The starting design was a 122-residue nanobody that sat against a Streptomyces 2'-5' RNA ligase family protein, mainly through CDR2 and CDR3.

Target: MTEQLSARQDGPAEEDGWGDRAGDTALTIPLPALDPLVTTGIRAHATVLYPFLPLVRVRPGSADPDGADTTLRALFASHAPFTLRFAAFREEPGVLFLAPEPPGPLAALTDAVRARWPEAVPYRGIFGPEGLDPHVTVAHGEEFGAVRARLAPALPVACHVTGVRLIVHDGHTWRDRLTYRLGGPARLR

Starting nanobody: EVQLVESGGGLVQAGGSLRLFCAASGFSISNYFMAWLRQAPGKRREWVAMINMRGYTTYADSVKDRFTISRDNAKNTVSLQMNSLKPEDTAIYFCAALLWAGNTPSFKSTHWGQGTQVTVSS

Computed backbone of the complex, before any changes:
């Protein structure tokens, strides 16, 4: 392993060949009950849509009466809160992850956002037009046997989802911006 | 020894074409996302084109419809066809092998080439 490779791998995300810029956004669901299982240094979450629209098209303001913020509020308010169960680890080359059960409620949020803004192509098209199935990343690496054995007793985990978070790239890292509440029938009190 | 070696760069007039090649040795590209990146003098390195293991591609807006990335897993090579070149395409072009990190929003590169110079004169 050469110093050149190490130095390039340590650079900012935009220097790793992925073009996240200041003002880029994404829609995610924080899943704090899964935080103890995540080893990546980033809190547990599921992605609704990445990348989403540029921040200038999303944020509230005088140019926003027909903007994405108002539409997102109405859109997410029309979907009820839901519970996801995470019961088993899955692997793909280089990644250990969890798939939600059932996947449908999260997939429905993605489908609704994509139907309204088809210009927001999942993962910039690199996984094809459908993007990826709903998931939560747990670890990166080449061998997951020890990690799976250590974390398996924490499963299953149930997560109650009540909102979708807009995150914004500040040129260096992703920052929370605001949360859109899910709506629908009131839950029992 | 793990290497990615770029070739095909050179001096070309605006409106011209070049094809860049990237040859991998010491590992198979079959399980990697392959990418071309570029760095112009005084600028940050930027991605140009990417191709996944199944052949899906994506391009930076500045090169869309002018550049075409392709891969040949049997020959362990990647190429970049560059048409309708502009002076702003002048840069060192790098080939990279990438693994998807799984946590949106990042890739992690694992292998990089030394780069090949492309100079587009007006």
């Amino acid at each position: 392993m050469t110093e050149q490779l190490s130095a390039r791998q340590d650079g900012p995300a935009e220097e790793d060949g992925w073009g996240d810029r200041a003002g880029d956004t994404a829609l995610t669901i924080p899943l704090p009950a899964l935080d103890p299982l995540v080893t990546t240094g980033i809190r547990a979450h599921a992605t609704v849509l990445y990348p989403f629209l540029p921040l200038v098209r999303v944020r509230p303001g005088s140019a926003d009466p027909d903007g994405a913020d108002t539409t997102l509020r109405a859109l997410f308010a029309s979907h009820a809160p839901f519970t996801l169960r995470f019961a088993a680890f899955r692997e793909e080359p280089g990644v250990l992850f969890l798939a939600p059960e059932p996947p449908g409620p999260l997939a429905a949020l993605t489908d609704a956002v994509r139907a309204r803004w088809p210009e927001a192509v999942p993962y910039r098209g690199i996984f094809g037009p459908e993007g990826l199935d709903p998931h939560v990343t747990v670890a990166h690496g080449e061998e997951f046997g020890a990690v799976r054995a250590r974390l398996a007793p924490a499963l299953p985990v149930a997560c109650h989802v009540t909102g979708v978070r807009l995150i914004v790239h500040d040129g260096h890292t992703w920052r929370d911006r605001l949360t859109y509440r899910l709506g629908g029938p009131a839950r029992l009190r | 020894e793990v290497q990615l070696v770029e070739s095909g760069g050179g001096l070309v007039q605006a409106g011209g074409s070049l094809r860049l090649f990237c040859a991998a040795s010491g590992f198979s590209i079959s399980n990697y996302f392959m990418a071309w990146l570029r760095q112009a003098p005084g600028k940050r390195r930027e991605w140009v084109a990417m191709i996944n293991m199944r052949g899906y591609t994506t391009y930076a807006d500045s090169v869309k419809d002018r550049f075409t990335i392709s891969r040949d897993n049997a020959k362990n090579t990647v190429s970049l066809q560059m048409n309708s070149l502009k002076p702003e395409d002048t840069a060192i072009y790098f080939c990279a092998a990438l693994l998807w990190a799984g946590n949106t929003p990042s890739f992690k590169s694992t292998h990089w080439g030394q780069g090949t110079q492309v100079t587009v004169s007006s």

Every structure and binding outcome here was computed rather than measured. Numbering is sequential along each chain, not by an antibody scheme.

The binder's F33, M50, N52, Y56 and T58 gathered around the target loop running from R124 to P129. In CDR3, W100 lay against target F127, L132 and H135, while residues 101 to 105 reached target H140, T137, I42, Y50 and W18. Each design was built on the best so far, called the parent sequence.

## Position 51

With I51->Y in CDR2, the binder was predicted to grip more loosely than the parent sequence. The isoleucine had only grazed target I126, and the tyrosine version could not be placed reliably on the target. The larger ring may have disturbed CDR2, but the contacts could not establish that.

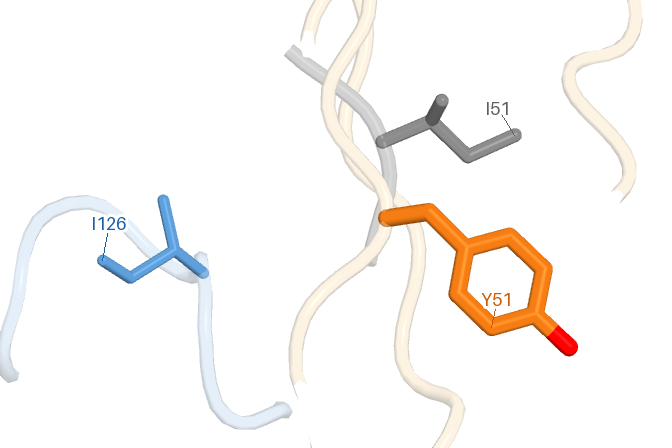
I51->Y beside target I126, with the old side chain gray, the new one orange and target residues blue. The close-ups each come from a single predicted structure, whose polar contacts are dashed; a bond that most other predictions lack is treated as absent in the text.

## Position 110

The mutation T110->F left predicted affinity about where it was. This CDR3 threonine had brushed target Q9, and the phenylalanine, in a shifted pose, merely brushed E142. The ring apparently found little to bury itself against, and it was not kept.

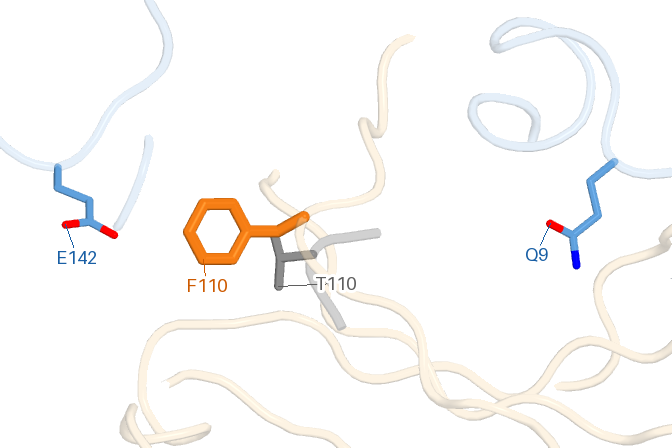
T110->F with target Q9 and E142.

## Positions 107 and 109

F107->M/S109->N likely made the binder neither tighter nor looser. F107 had rested on target W18 and I126, and S109 had skimmed Q9, whereas neither replacement held a lasting contact. The pose moved and framework W47 gained a hydrogen bond to the target's W18 backbone, perhaps offsetting the loss. The parent sequence stood.

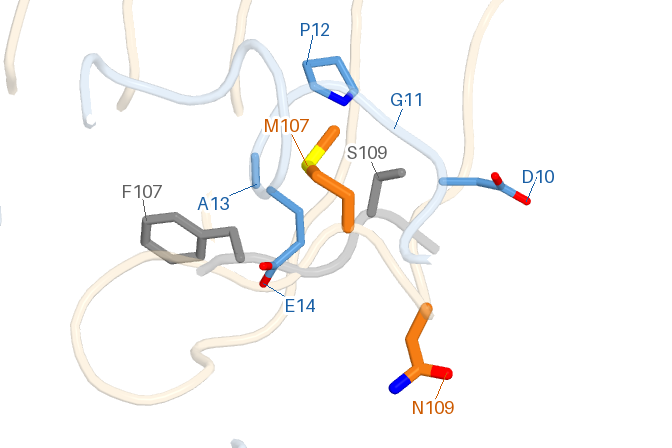
F107->M/S109->N near target D10 to E14, with the old binder laid onto the new pose.

## Positions 100 and 110

Once W100->L/T110->Y was made, the modelled grip roughly matched that of the parent sequence, which was retained. Leucine gave up target L132 and H135 but kept F127, and it met H140 through both packing and a backbone hydrogen bond. Y110 found no stable partner. A smaller hydrophobic residue therefore seemed tolerable at 100.

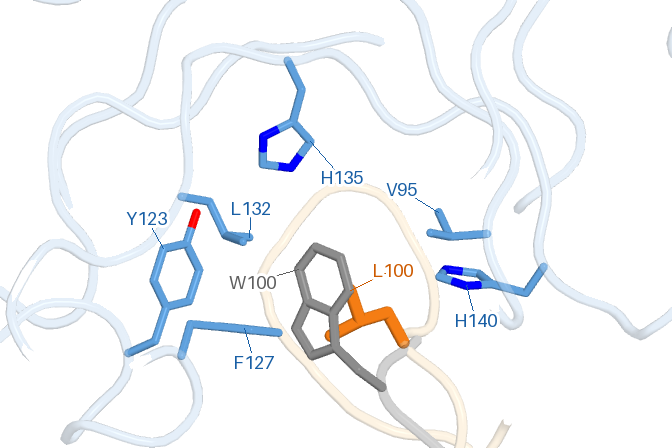
W100->L among target F127, L132, H135 and H140.

## Positions 101 and 103

Next came A101->L/N103->T, and predicted affinity improved. Alanine had offered target H140 a backbone hydrogen bond, whereas leucine packed against it. At 103, threonine kept target I42 and exchanged T40 for T137. Covering the histidine with a larger nonpolar side chain was a plausible benefit, though neither mutation was tested alone. This design became the parent sequence.

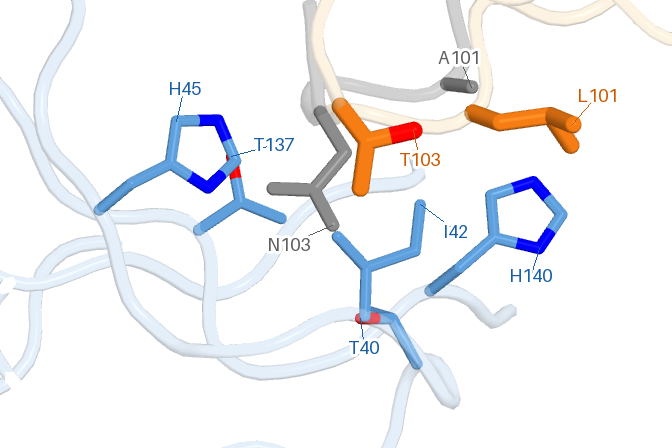
A101->L/N103->T with target T40, I42, T137 and H140.

## Positions 103 and 105

T103->N/P105->G gave a binder expected to be tighter than its parent sequence. The restored asparagine stayed on target I42 but left T137. Proline had leaned on target Y50 and W174; glycine instead used its backbone to hydrogen-bond with Y50 and with the W18 backbone. Binder W100 also picked up target Y123.

Glycine has the amide hydrogen and flexibility that proline lacks, which may have let the loop settle, although its share of the gain could not be isolated. Both mutations were carried forward.

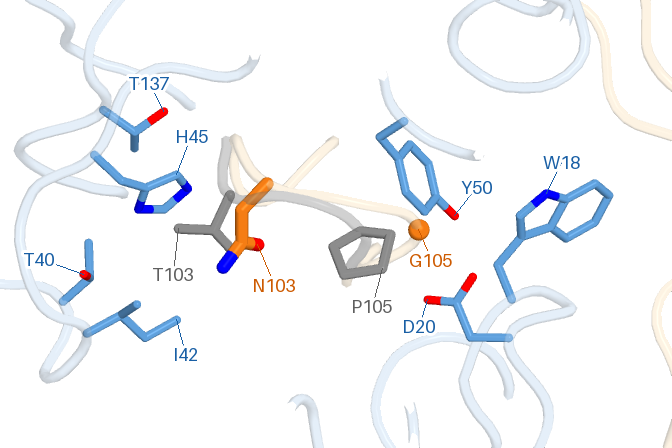
T103->N/P105->G with target W18, I42, Y50 and T137.

## Positions 100 and 107

With W100->V/F107->Y, the predicted grip was far looser, and the pair was dropped. Tryptophan had packed against target Y123, F127 and L132, but valine sat on W18 in a displaced pose. Y107 lay along target D16, G17 and W18, where phenylalanine had made only glancing contacts.

New hydrogen bonds formed elsewhere, yet binder G102 and G105 lost theirs to target T137 and Y50, and binder Y56 left target P129. Valine was possibly too short to anchor the loop, though the tyrosine may also have contributed.

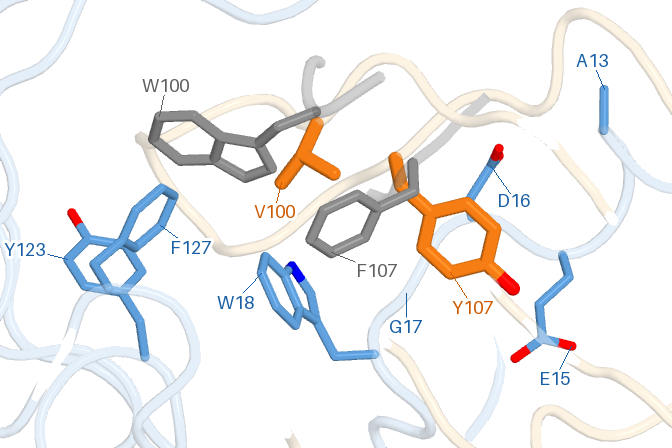
W100->V/F107->Y with target D16, G17, W18, Y123 and F127.

## Positions 100 and 102

After W100->I/G102->H, computed affinity worsened, so the parent sequence stayed. Isoleucine abandoned target Y123, F127 and L132 for H140. Histidine hydrogen-bonded to target E15 and also lay against H140, but the glycine's backbone bond to T137 was gone. As the pose shifted, binder L101 moved from target H140 to W18 and I126, suggesting that the pair had pushed CDR3 out of its seat.

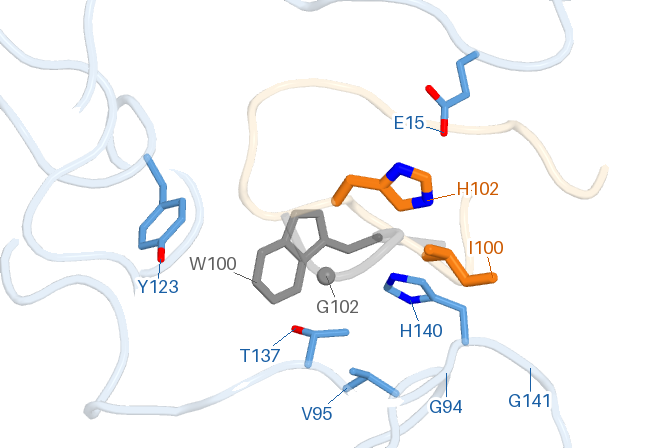
W100->I/G102->H with target E15, Y123, T137 and H140.

## Positions 101 and 109

L101->R/S109->V was predicted to bind about as well as the parent sequence and was not adopted. Arginine preserved the packing on target H140 and added a hydrogen bond to it. Valine lost the serine's contact with target G11, as did framework W112. The effects may have cancelled, or both may have been small.

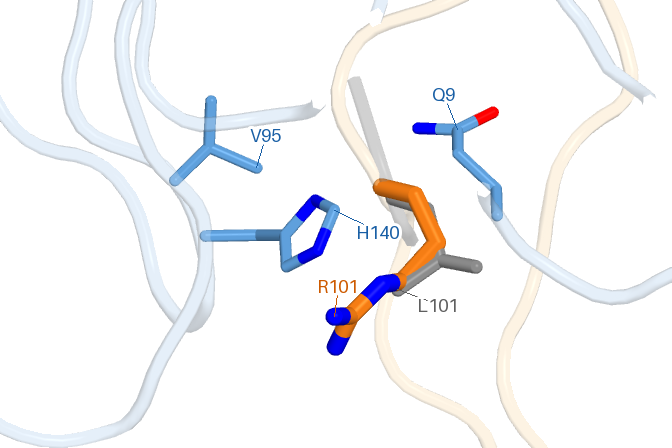
L101->R with target Q9, V95 and H140.

## Isoleucine at 104

Once T104->I was made, the binder held on about as tightly in the model. Isoleucine touched the same target aromatics as threonine, Y50 and W174, while binder W100 lost target Y123. Extra hydrophobicity alone seemed insufficient, and the parent sequence kept its threonine.

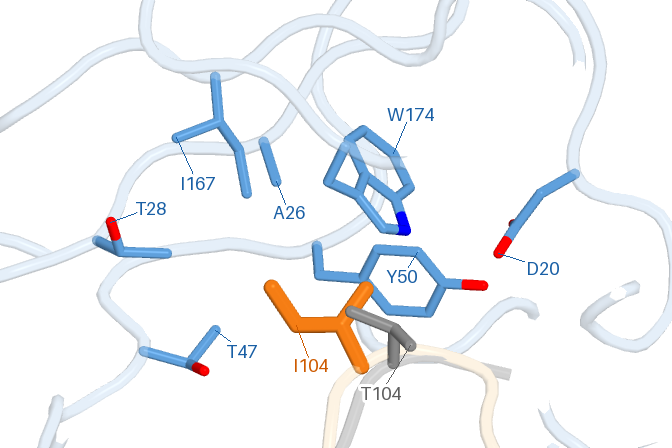
T104->I with target T47, Y50, I167 and W174.

## Threonine at 56

The mutation Y56->T sharply worsened predicted affinity and was discarded. The CDR2 tyrosine had stretched along target I126, F127, G128 and P129, while threonine reached only I126 and F127. The pose shifted, and although binder W100 gained target V95, T104 lost target W174 and G105 its bond to Y50. The ring apparently helped orient the whole nanobody.

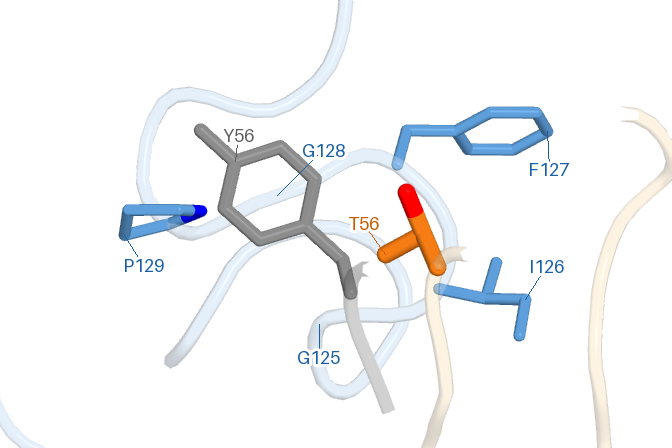
Y56->T against the target loop from G125 to P129.

## Leucine at 56

Y56->L likely made a far looser binder than the parent sequence, so tyrosine stayed. Leucine retained only target F127, and the pose moved again. Both a small polar residue and an aliphatic one had now lost target G128 and P129, suggesting that this glycine-proline surface suited a long, flat aromatic side chain.

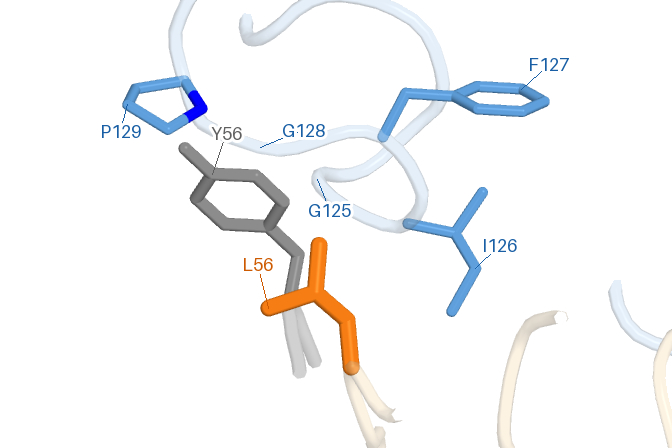
Y56->L beside target I126, F127, G128 and P129.

## Leucine at 104

With T104->L, the binder was predicted to grip more tightly, and this design became the parent sequence. Leucine still packed against target Y50 and W174, and framework W112 gained target R8. Threonine and isoleucine had the same two partners, so the local contacts did not explain the difference. Both branch at the beta carbon, however, and leucine, branching farther out, may have fitted the rings better.

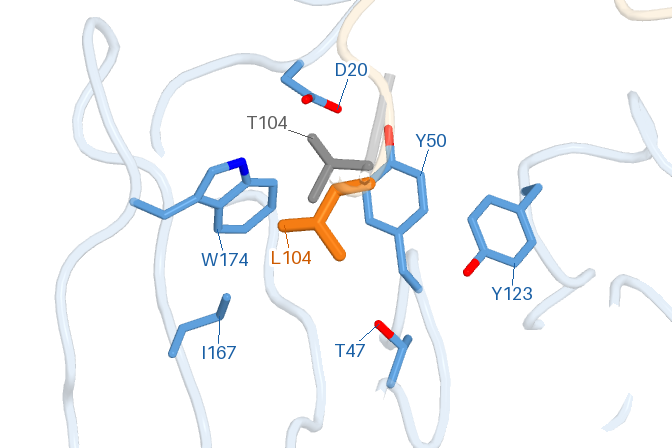
T104->L with target T47, Y50, Y123 and W174.

## Positions 101 and 103 again

Following L101->N/N103->M, computed affinity fell, and neither mutation was kept. N101 still touched target H140 and added a backbone hydrogen bond. Methionine spread over target T40, I42 and T137 but forfeited the hydrogen bond that N103 made to H45 in the parent sequence. Binder W112 also lost target R8. The missing H45 bond or poorer coverage of H140 could have been responsible.

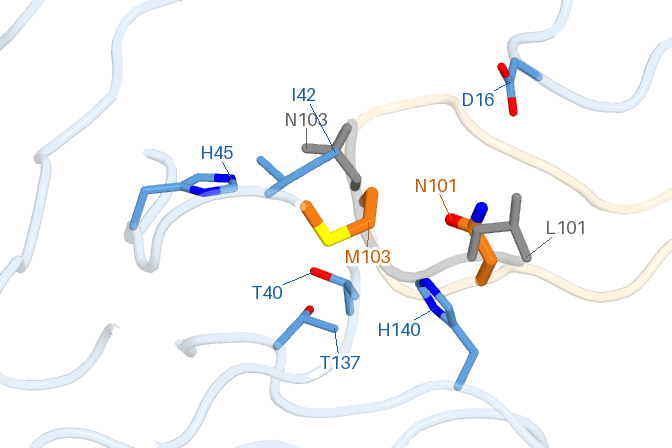
L101->N/N103->M with target T40, I42, H45, T137 and H140.

## Positions 52 and 109

N52->S/S109->V left the modelled binder neither tighter nor looser, and the parent sequence stood. S52 stayed against target I126 without the asparagine's hydrogen bond to its backbone, and V109 lost the serine's faint contact with target A13. The pose shifted, taking binder W112 off target R8, D10 and G11. The contacts did not show why these losses cost so little.

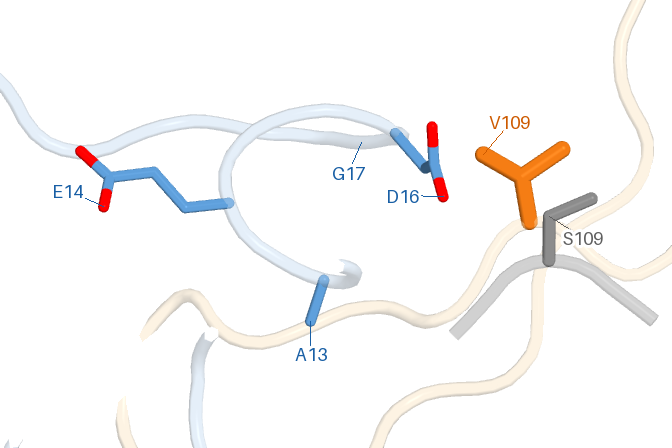
S109->V near target A13, E14, D16 and G17.

## What the target favored

The best design carried A101->L/T104->L/P105->G. It ranked far above the start, with a confidently predicted interface.

Final nanobody: EVQLVESGGGLVQAGGSLRLFCAASGFSISNYFMAWLRQAPGKRREWVAMINMRGYTTYADSVKDRFTISRDNAKNTVSLQMNSLKPEDTAIYFCAALLWLGNLGSFKSTHWGQGTQVTVSS

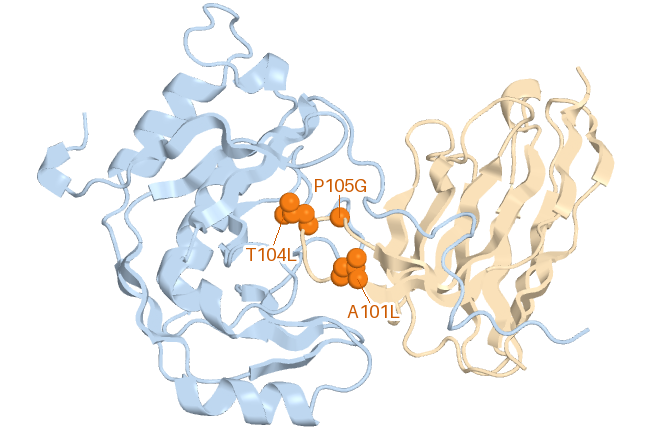
The final complex, with the target pale blue, the binder pale orange and side chains that differ from the start as orange spheres.

The predictions favored a binder that clasped the target's I126 to P129 loop while seating CDR3 alongside it. The clearest preference was for tyrosine at binder position 56, supported by F33, M50, N52 and T58. Position 100 seemed to need a hydrophobic side chain that reached target F127, as tryptophan and leucine did.

Along CDR3, the favored combination was leucine at 101 against target H140, glycine at 102 bonding to T137, asparagine at 103 bonding to H45, leucine at 104 against Y50 and W174, and glycine at 105 bonding to W18 and Y50. Of these, only the leucine at 104 was tested on its own.

The predictions argued against threonine or leucine at 56 and tyrosine at 51. Less certainly, since they came in pairs, they also disfavored beta-branched residues at 100, histidine at 102, tyrosine at 107, and N101 with M103. Mutations at the peripheral positions 109 and 110 brought no predicted gain.